A phenylalanine on a loop is the most distinctive feature of this site on the target, a bacterial DUF6883 domain-containing protein. An 88-residue minibinder gathers hydrophobic side chains around its ring.

Target sequence: MKLPKDAVISQDKLLRYLLLPREENDKARFLALAGYTLANWEVLEYDLRQLIAKREVSGVEASPFGTKYEVRGSLTGPNGKVLHVVTVWIKLEATGETRFVTLFPDREVAR

Starting binder: SAVIFLIRLLEEVEGALEVEVKVNGEVVAKNPDKREVENKLYSLGKDYRVEERLENGKYIAKIYFKDNGKEYVITLKAPAEEVLKVLQ

Here is the predicted structure of the unmutated complex.
């Protein structure tokens, strides 16, 4: 089963969450290892869309707001380095819309 | 995972998030420092249980774990509308 191709990846999550450098911001530092930055944020958006286009859902979990989905895979960043990630998405019950929530390193992949 | 989502709530839900910490059934903190809660949650790895529900327009999450022989329950409460903003 794959997520819909029209799943939403909001610009705010890219610019103000994933790629925003913070004093204790593991996301931006982690993504920067592969060359993802605020300056090239569109590349991360594209690569996340390619991830869900190519990979099937690897986990499903109910929540009070809808169904959460995990999609595991790799991101090959602008500098050629490969990051192994778990991405989390939600299909909101209220709207039926599927939206990107977060990502983190996939620690179950030792490659 | 559920813990990573809860950490995101701690960072993004302004002014409306209520946090309670119980140790061995006793409340030891109400609305403790947000960074202390985040650090604890990051430290749990996969050794926890989470329950989530909606009740009277509020999102309620409870995180159960053991640490140094003590049983912890961290309860997060927020208006459902504020949590939905984080999800959208």
């Amino acid at each position: 089963m794959k997520l819909p191709k029209d799943a939403v990846i909001s610009q705010d999550k890219l610019l103000r969450y994933l790629l925003l450098p913070r004093e204790e911001n593991d996301k931006a530092r982690f993504l920067a290892l592969a060359g993802y930055t605020l300056a090239n944020w569109e590349v991360l958006e594209y690569d996340l869309r390619q991830l869900i286009a190519k990979r099937e859902v690897s986990g499903v979990e109910a929540s009070p707001f809808g169904t959460k989905y995990e999609v595991r895979g790799s991101l090959t960043g602008p500098n050629g380095k490969v990051l192994h990630v778990v991405t989390v998405w939600i299909k909101l019950e209220a709207t039926g819309e599927t939206r990107f929530v977060t990502l983190f390193p996939d620690r179950e992949v030792a490659r | 995972s559920a813990v990573i989502f809860l950490i995101r709530l701690l960072e993004e839900v302004e002014g409306a998030l209520e946090v309670e910490v119980k140790v061995n059934g006793e409340v030891v903190a109400k609305n403790p420092d947000k960074r202390e809660v985040e650090n604890k949650l990051y430290s749990l790895g996969k050794d926890y249980r989470v329950e989530e529900r909606l009740e009277n327009g509020k999102y309620i999450a409870k995180i159960y774990f053991k640490d140094n022989g003590k049983e912890y329950v961290i309860t997060l409460k927020a208006p459902a509308e504020e949590v939905l903003k984080v999800l959208q």

That residue is the target's Phe65. Each design below edits the reference, meaning the best binder so far, initially the starting one. All structures and binding effects are computed, not measured.

## Design 1

Arginine 8 to lysine comes with tyrosine 42 to phenylalanine. Arg8, in the first helix, rests on target Tyr17 near the like-charged Lys13; Tyr42, in the second, has no lasting contact. Predicted binding is essentially unchanged. Lys8 hydrogen-bonds to target Tyr17 and reaches Val101 and Thr102, but salt bridges lost elsewhere may offset this.

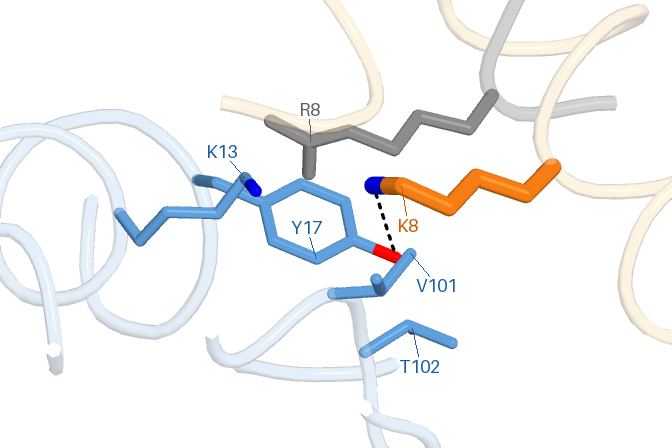
Arginine 8 (gray) to lysine (orange), with target Lys13, Tyr17, Val101 and Thr102 (blue). Each close-up shows one of several predicted models, with close polar atoms joined by dashes; the description keeps to bonds found in a majority of the models.

## Design 2

Tyrosine 42 to tryptophan enlarges a ring that lacks a steady partner. Against the reference, modelled binding is judged equivalent. Trp42 meets target Phe104 and Arg107, while salt bridges to target Arg22 and Glu24 disappear, perhaps cancelling the gain.

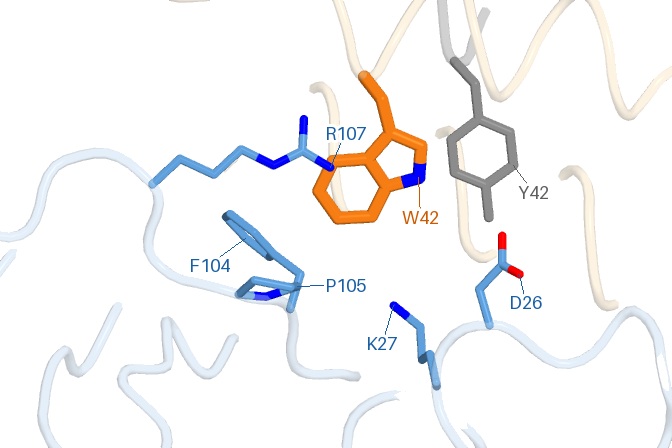
Tyrosine 42 to tryptophan, with target Phe104, Pro105 and Arg107.

## Design 3

Tyrosine 59 to leucine accompanies leucine 87 to glycine. Tyr59, on the fourth strand, touches target Pro64 and Phe65; Leu87, in the third helix, nestles among target Phe65, Ile90, Leu92 and Val101. With both edits, the complex is expected to be far less stable. No reliable pose emerges. Lost hydrophobic packing is a likely cause, though the edits' shares are unknown.

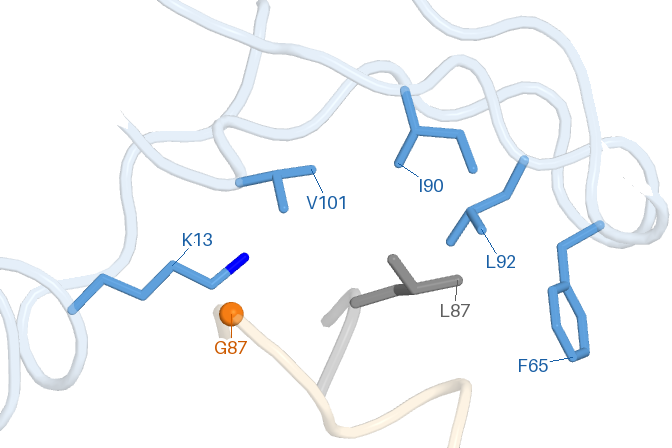
Leucine 87 to glycine, laid onto the reference pose, with target Phe65, Ile90, Leu92 and Val101.

## Design 4

Serine 1 to arginine alters a terminus that grazes target Glu70, Val88 and Phe104. Predicted binding stays level. Arg1 makes a backbone hydrogen bond with target Glu70 but approaches Arg72, whose like charge may counter the benefit.

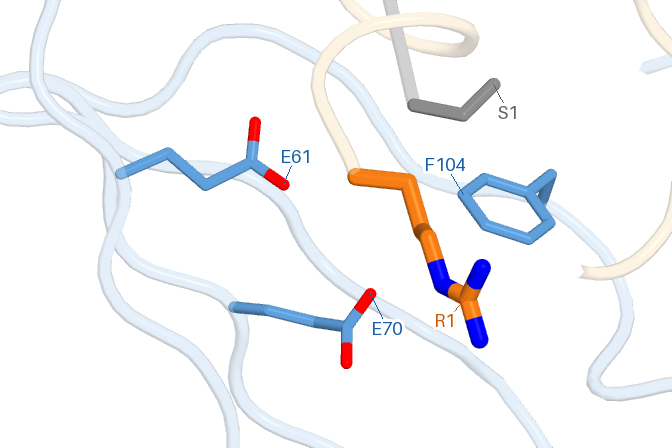
Serine 1 to arginine, with target Glu61, Glu70 and Phe104.

## Design 5

Tyrosine 59 to leucine returns, with valine 83 to tryptophan in the third helix. Both original residues touch target Phe65. Computed binding is worse than the reference's, and the binder's placement is uncertain. Tryptophan may crowd the loop, or leucine may cover it less well than tyrosine's flat ring.

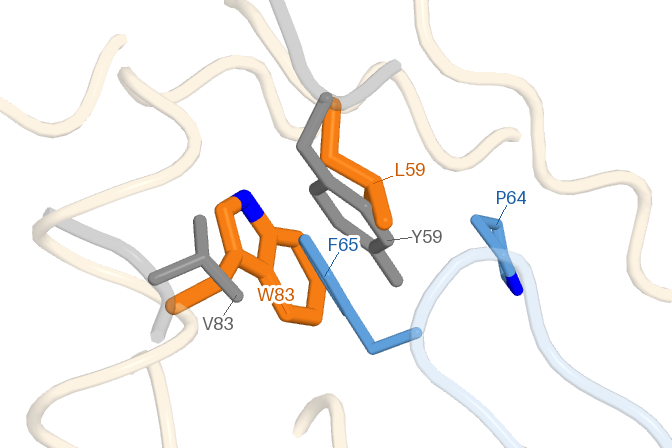
Tyrosine 59 to leucine and valine 83 to tryptophan, with target Pro64 and Phe65.

## Design 6

Leucine 87 to asparagine, alone, changes the side chain facing target Phe65, Ile90, Leu92 and Val101. With it, the complex is predicted to be far less stable, and no dependable pose results. Asparagine is near leucine's size, so the likely problem is a polar amide giving up water for a greasy patch.

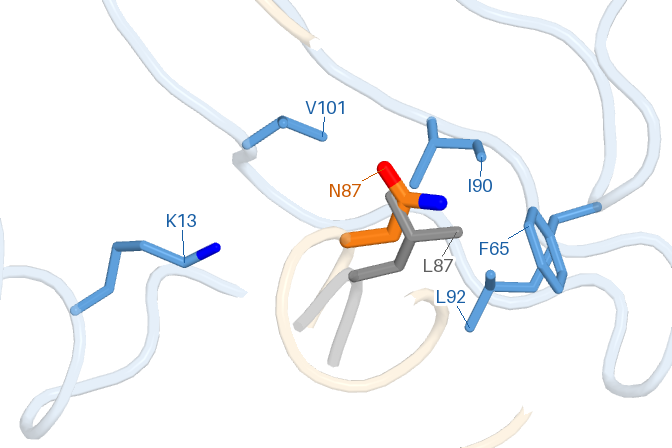
Leucine 87 to asparagine, with target Phe65, Ile90, Leu92 and Val101.

## Design 7

Leucine 84 to valine joins glutamine 88 to tryptophan. Helical Leu84 leans on target Phe65; terminal Gln88 lies against target Arg99, with a backbone hydrogen bond. Predicted binding falls sharply, leaving no trustworthy contacts. Valine is shorter and less suited to helices, and tryptophan is bulky, so either could be responsible.

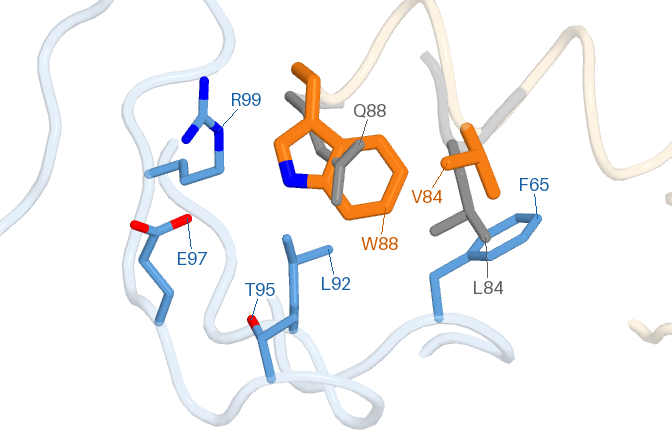
Leucine 84 to valine and glutamine 88 to tryptophan, with target Phe65, Leu92 and Arg99.

## Design 8

Valine 21 to isoleucine alters a first-strand residue with no regular target contact. Modelled binding is comparable to the reference's. Ile21 also stays off the interface, which probably explains the result, despite some shifted contacts elsewhere.

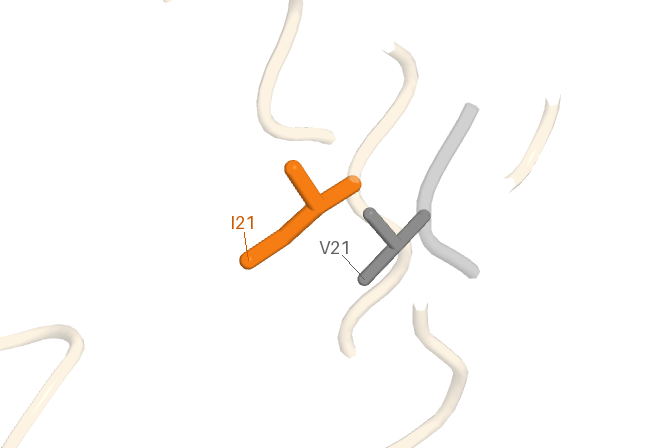
Valine 21 to isoleucine, with no target residue near enough to draw.

## Design 9

Glutamine 88 to tyrosine replaces the residue beside target Arg99. Given this edit, the complex is expected to be about as stable as before. Tyr88 keeps the backbone hydrogen bond and adds target Leu92, but distant salt bridges lapse, possibly evening things out.

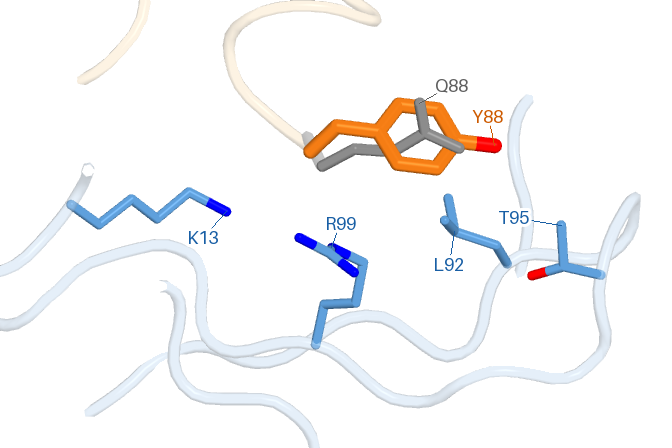
Glutamine 88 to tyrosine, with target Leu92 and Arg99.

## Design 10

Glutamate 12 to leucine is paired with leucine 84 to phenylalanine. Glu12, in the first helix, forms a salt bridge with target Arg22; Leu84 touches target Phe65. Predicted binding hardly moves. Leu12 only brushes target Tyr17, while Phe84 spans target Phe65, Leu92 and Ala94. Broader packing may balance the lost bridge and binder Ala80's lost contact with the loop.

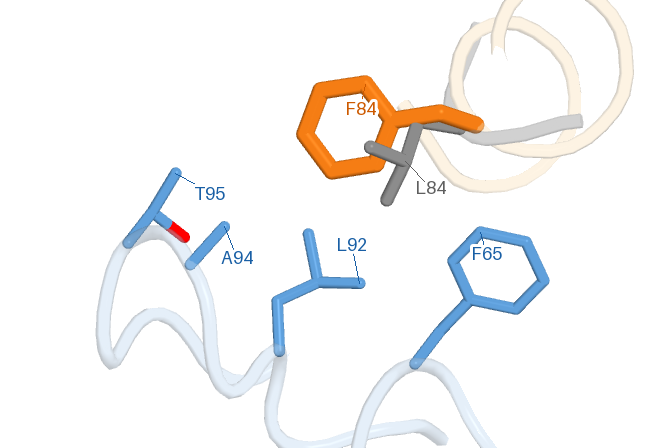
Leucine 84 to phenylalanine, with target Phe65, Leu92 and Ala94.

## Design 11

Serine 1 to isoleucine comes with glutamate 52 to tryptophan. Ser1 makes only glancing contacts; Glu52, on the third strand, touches target Pro64 and pairs with Lys68, close to Glu61. Computed binding is far worse than the reference's, with no convincing pose. Trading a salt bridge for a large ring is a plausible cause, but Ile1 may contribute.

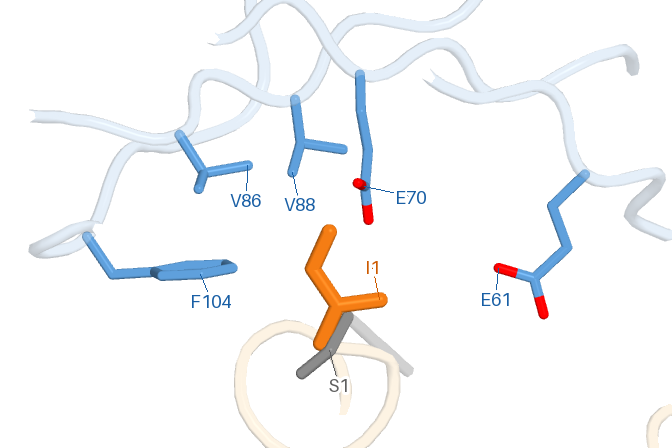
Serine 1 to isoleucine, laid onto the reference pose, with target Glu70, Val88 and Phe104.

## Design 12

Glutamine 88 to methionine revisits the neighbour of target Arg99. The resulting complex is predicted to be similarly stable. Met88 still lies against that arginine, with backbone hydrogen bonds to it and target Lys13, suggesting glutamine's side-chain amide is dispensable.

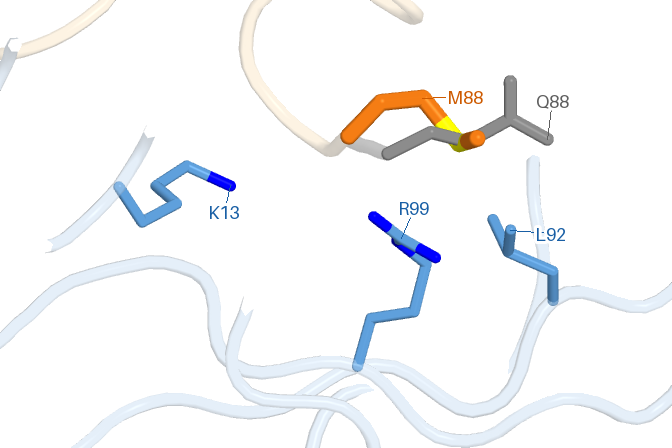
Glutamine 88 to methionine, with target Lys13, Leu92 and Arg99.

## Design 13

Arginine 53 to methionine accompanies glutamine 88 to glutamate. Arg53, on the third strand, skims target Pro64, and Gln88 contacts target Arg99. Predicted binding remains about the same. Met53 stays peripheral, and Glu88 keeps the backbone bond without forming a salt bridge, so its charge apparently adds little.

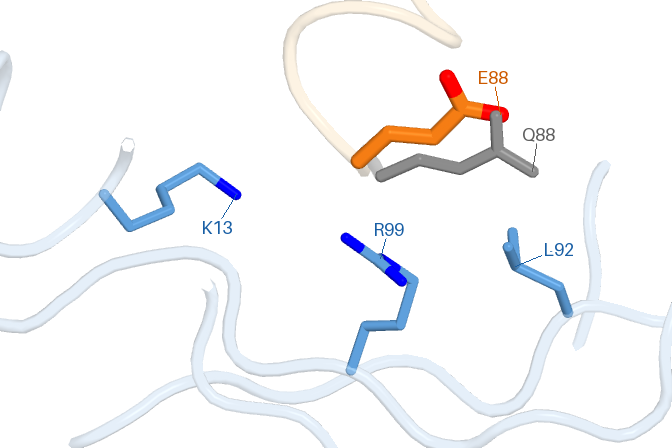
Glutamine 88 to glutamate, with target Lys13, Leu92 and Arg99.

## Design 14

Isoleucine 4 to leucine reshapes a first-helix side chain resting on target Phe104. Against the reference, still the starting binder, modelled binding is far better, and this becomes the new reference. Leu4 reaches target Val86 and Val88 as well as Phe104, while binder Ile7 and Arg8 settle onto target Phe104 and Thr102, respectively. Moving the branch one carbon outward probably seats the helix better on these strands.

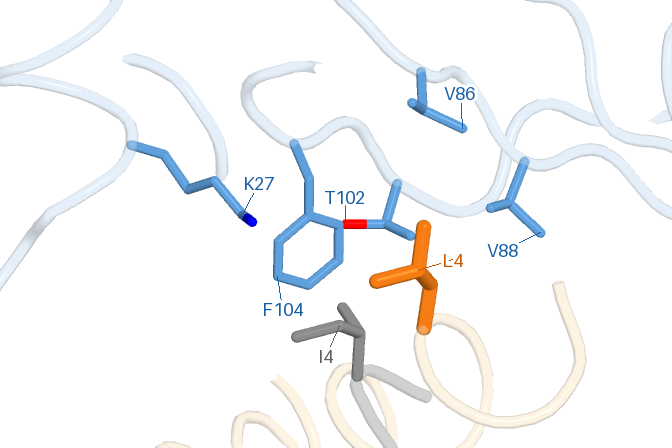
Isoleucine 4 to leucine, with target Val86, Val88 and Phe104.

## Design 15

Alanine 2 to glycine joins tyrosine 42 to tryptophan. Ala2, in the opening loop, has a backbone hydrogen bond with target Glu61; Tyr42 now touches target Phe104 and Arg107 and hydrogen-bonds to Pro105's backbone. With both edits, the complex is expected to be more stable, and they are carried forward.

Gly2 keeps its bond, Trp42 keeps the packing without the hydrogen bond, and Leu4 gains target Glu70. Since tryptophan made no clear difference in design 2, the benefit may come from glycine, from tryptophan alongside Leu4, or from both.

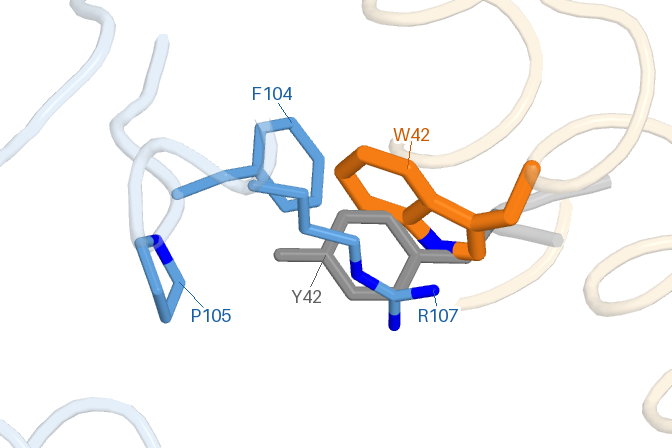
Tyrosine 42 to tryptophan, with target Phe104, Pro105 and Arg107.

## Design 16

Leucine 76 to isoleucine is combined with leucine 87 to valine. Leu76, on the fifth strand, has no consistent target contact; Leu87 meets target Phe65, Ile90 and Val101. Predicted binding is about unchanged, so the reference stands. Ile76 remains uninvolved, and Val87 retains only target Ile90. Compared with asparagine, this suggests nonpolar character matters more here than full reach.

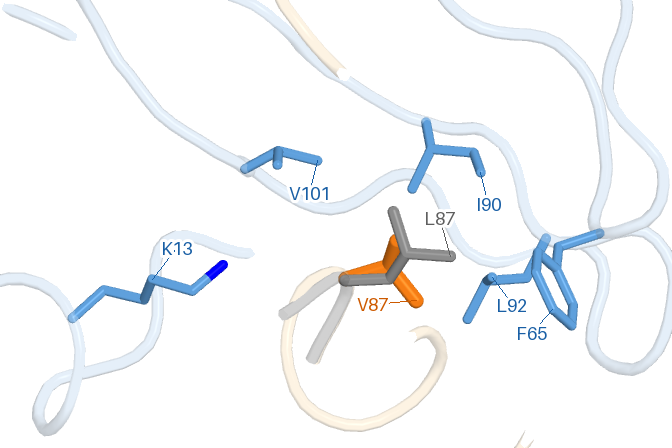
Leucine 87 to valine, with target Phe65, Ile90 and Val101.

## What the predictions favor

Design 15 is the best overall, with far better predicted binding than the start. It carries alanine 2 to glycine, isoleucine 4 to leucine and tyrosine 42 to tryptophan.

Final binder: SGVLFLIRLLEEVEGALEVEVKVNGEVVAKNPDKREVENKLWSLGKDYRVEERLENGKYIAKIYFKDNGKEYVITLKAPAEEVLKVLQ

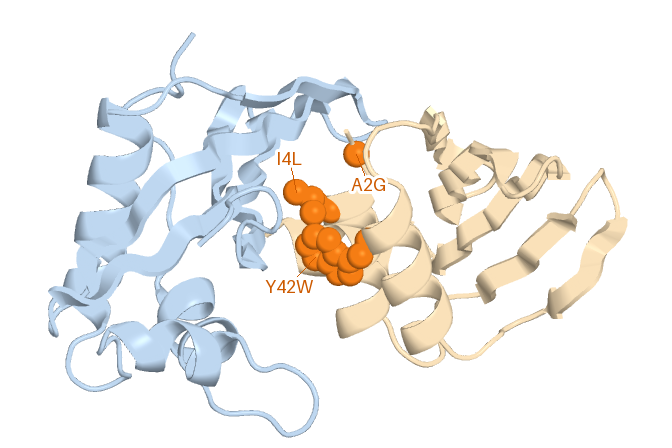
The final complex, with the target pale blue, the binder pale orange and the changed side chains as orange spheres.

The predictions favor covering two hydrophobic patches. Target Val86, Val88 and Phe104 suit leucine at binder position 4 much better than isoleucine, with Ile7 and an aromatic residue at 42 alongside. Gly2 and Trp42 are supported only as a pair.

Around target Phe65, they favor retaining binder Leu54, Tyr59, Ala80 and Val83, a large nonpolar residue at 84, and leucine or valine at 87. Binder Glu52's salt bridge to target Lys68 seems worth preserving. Binder position 88 accepts glutamine, tyrosine, methionine or glutamate, each keeping a backbone bond with target Arg99.

The clearest thing to avoid is a polar residue such as asparagine at 87. Leu59 with Gly87 or Trp83, Val84 with Trp88, and Ile1 with Trp52 also weaken predicted binding, though the blame within each pair is unresolved.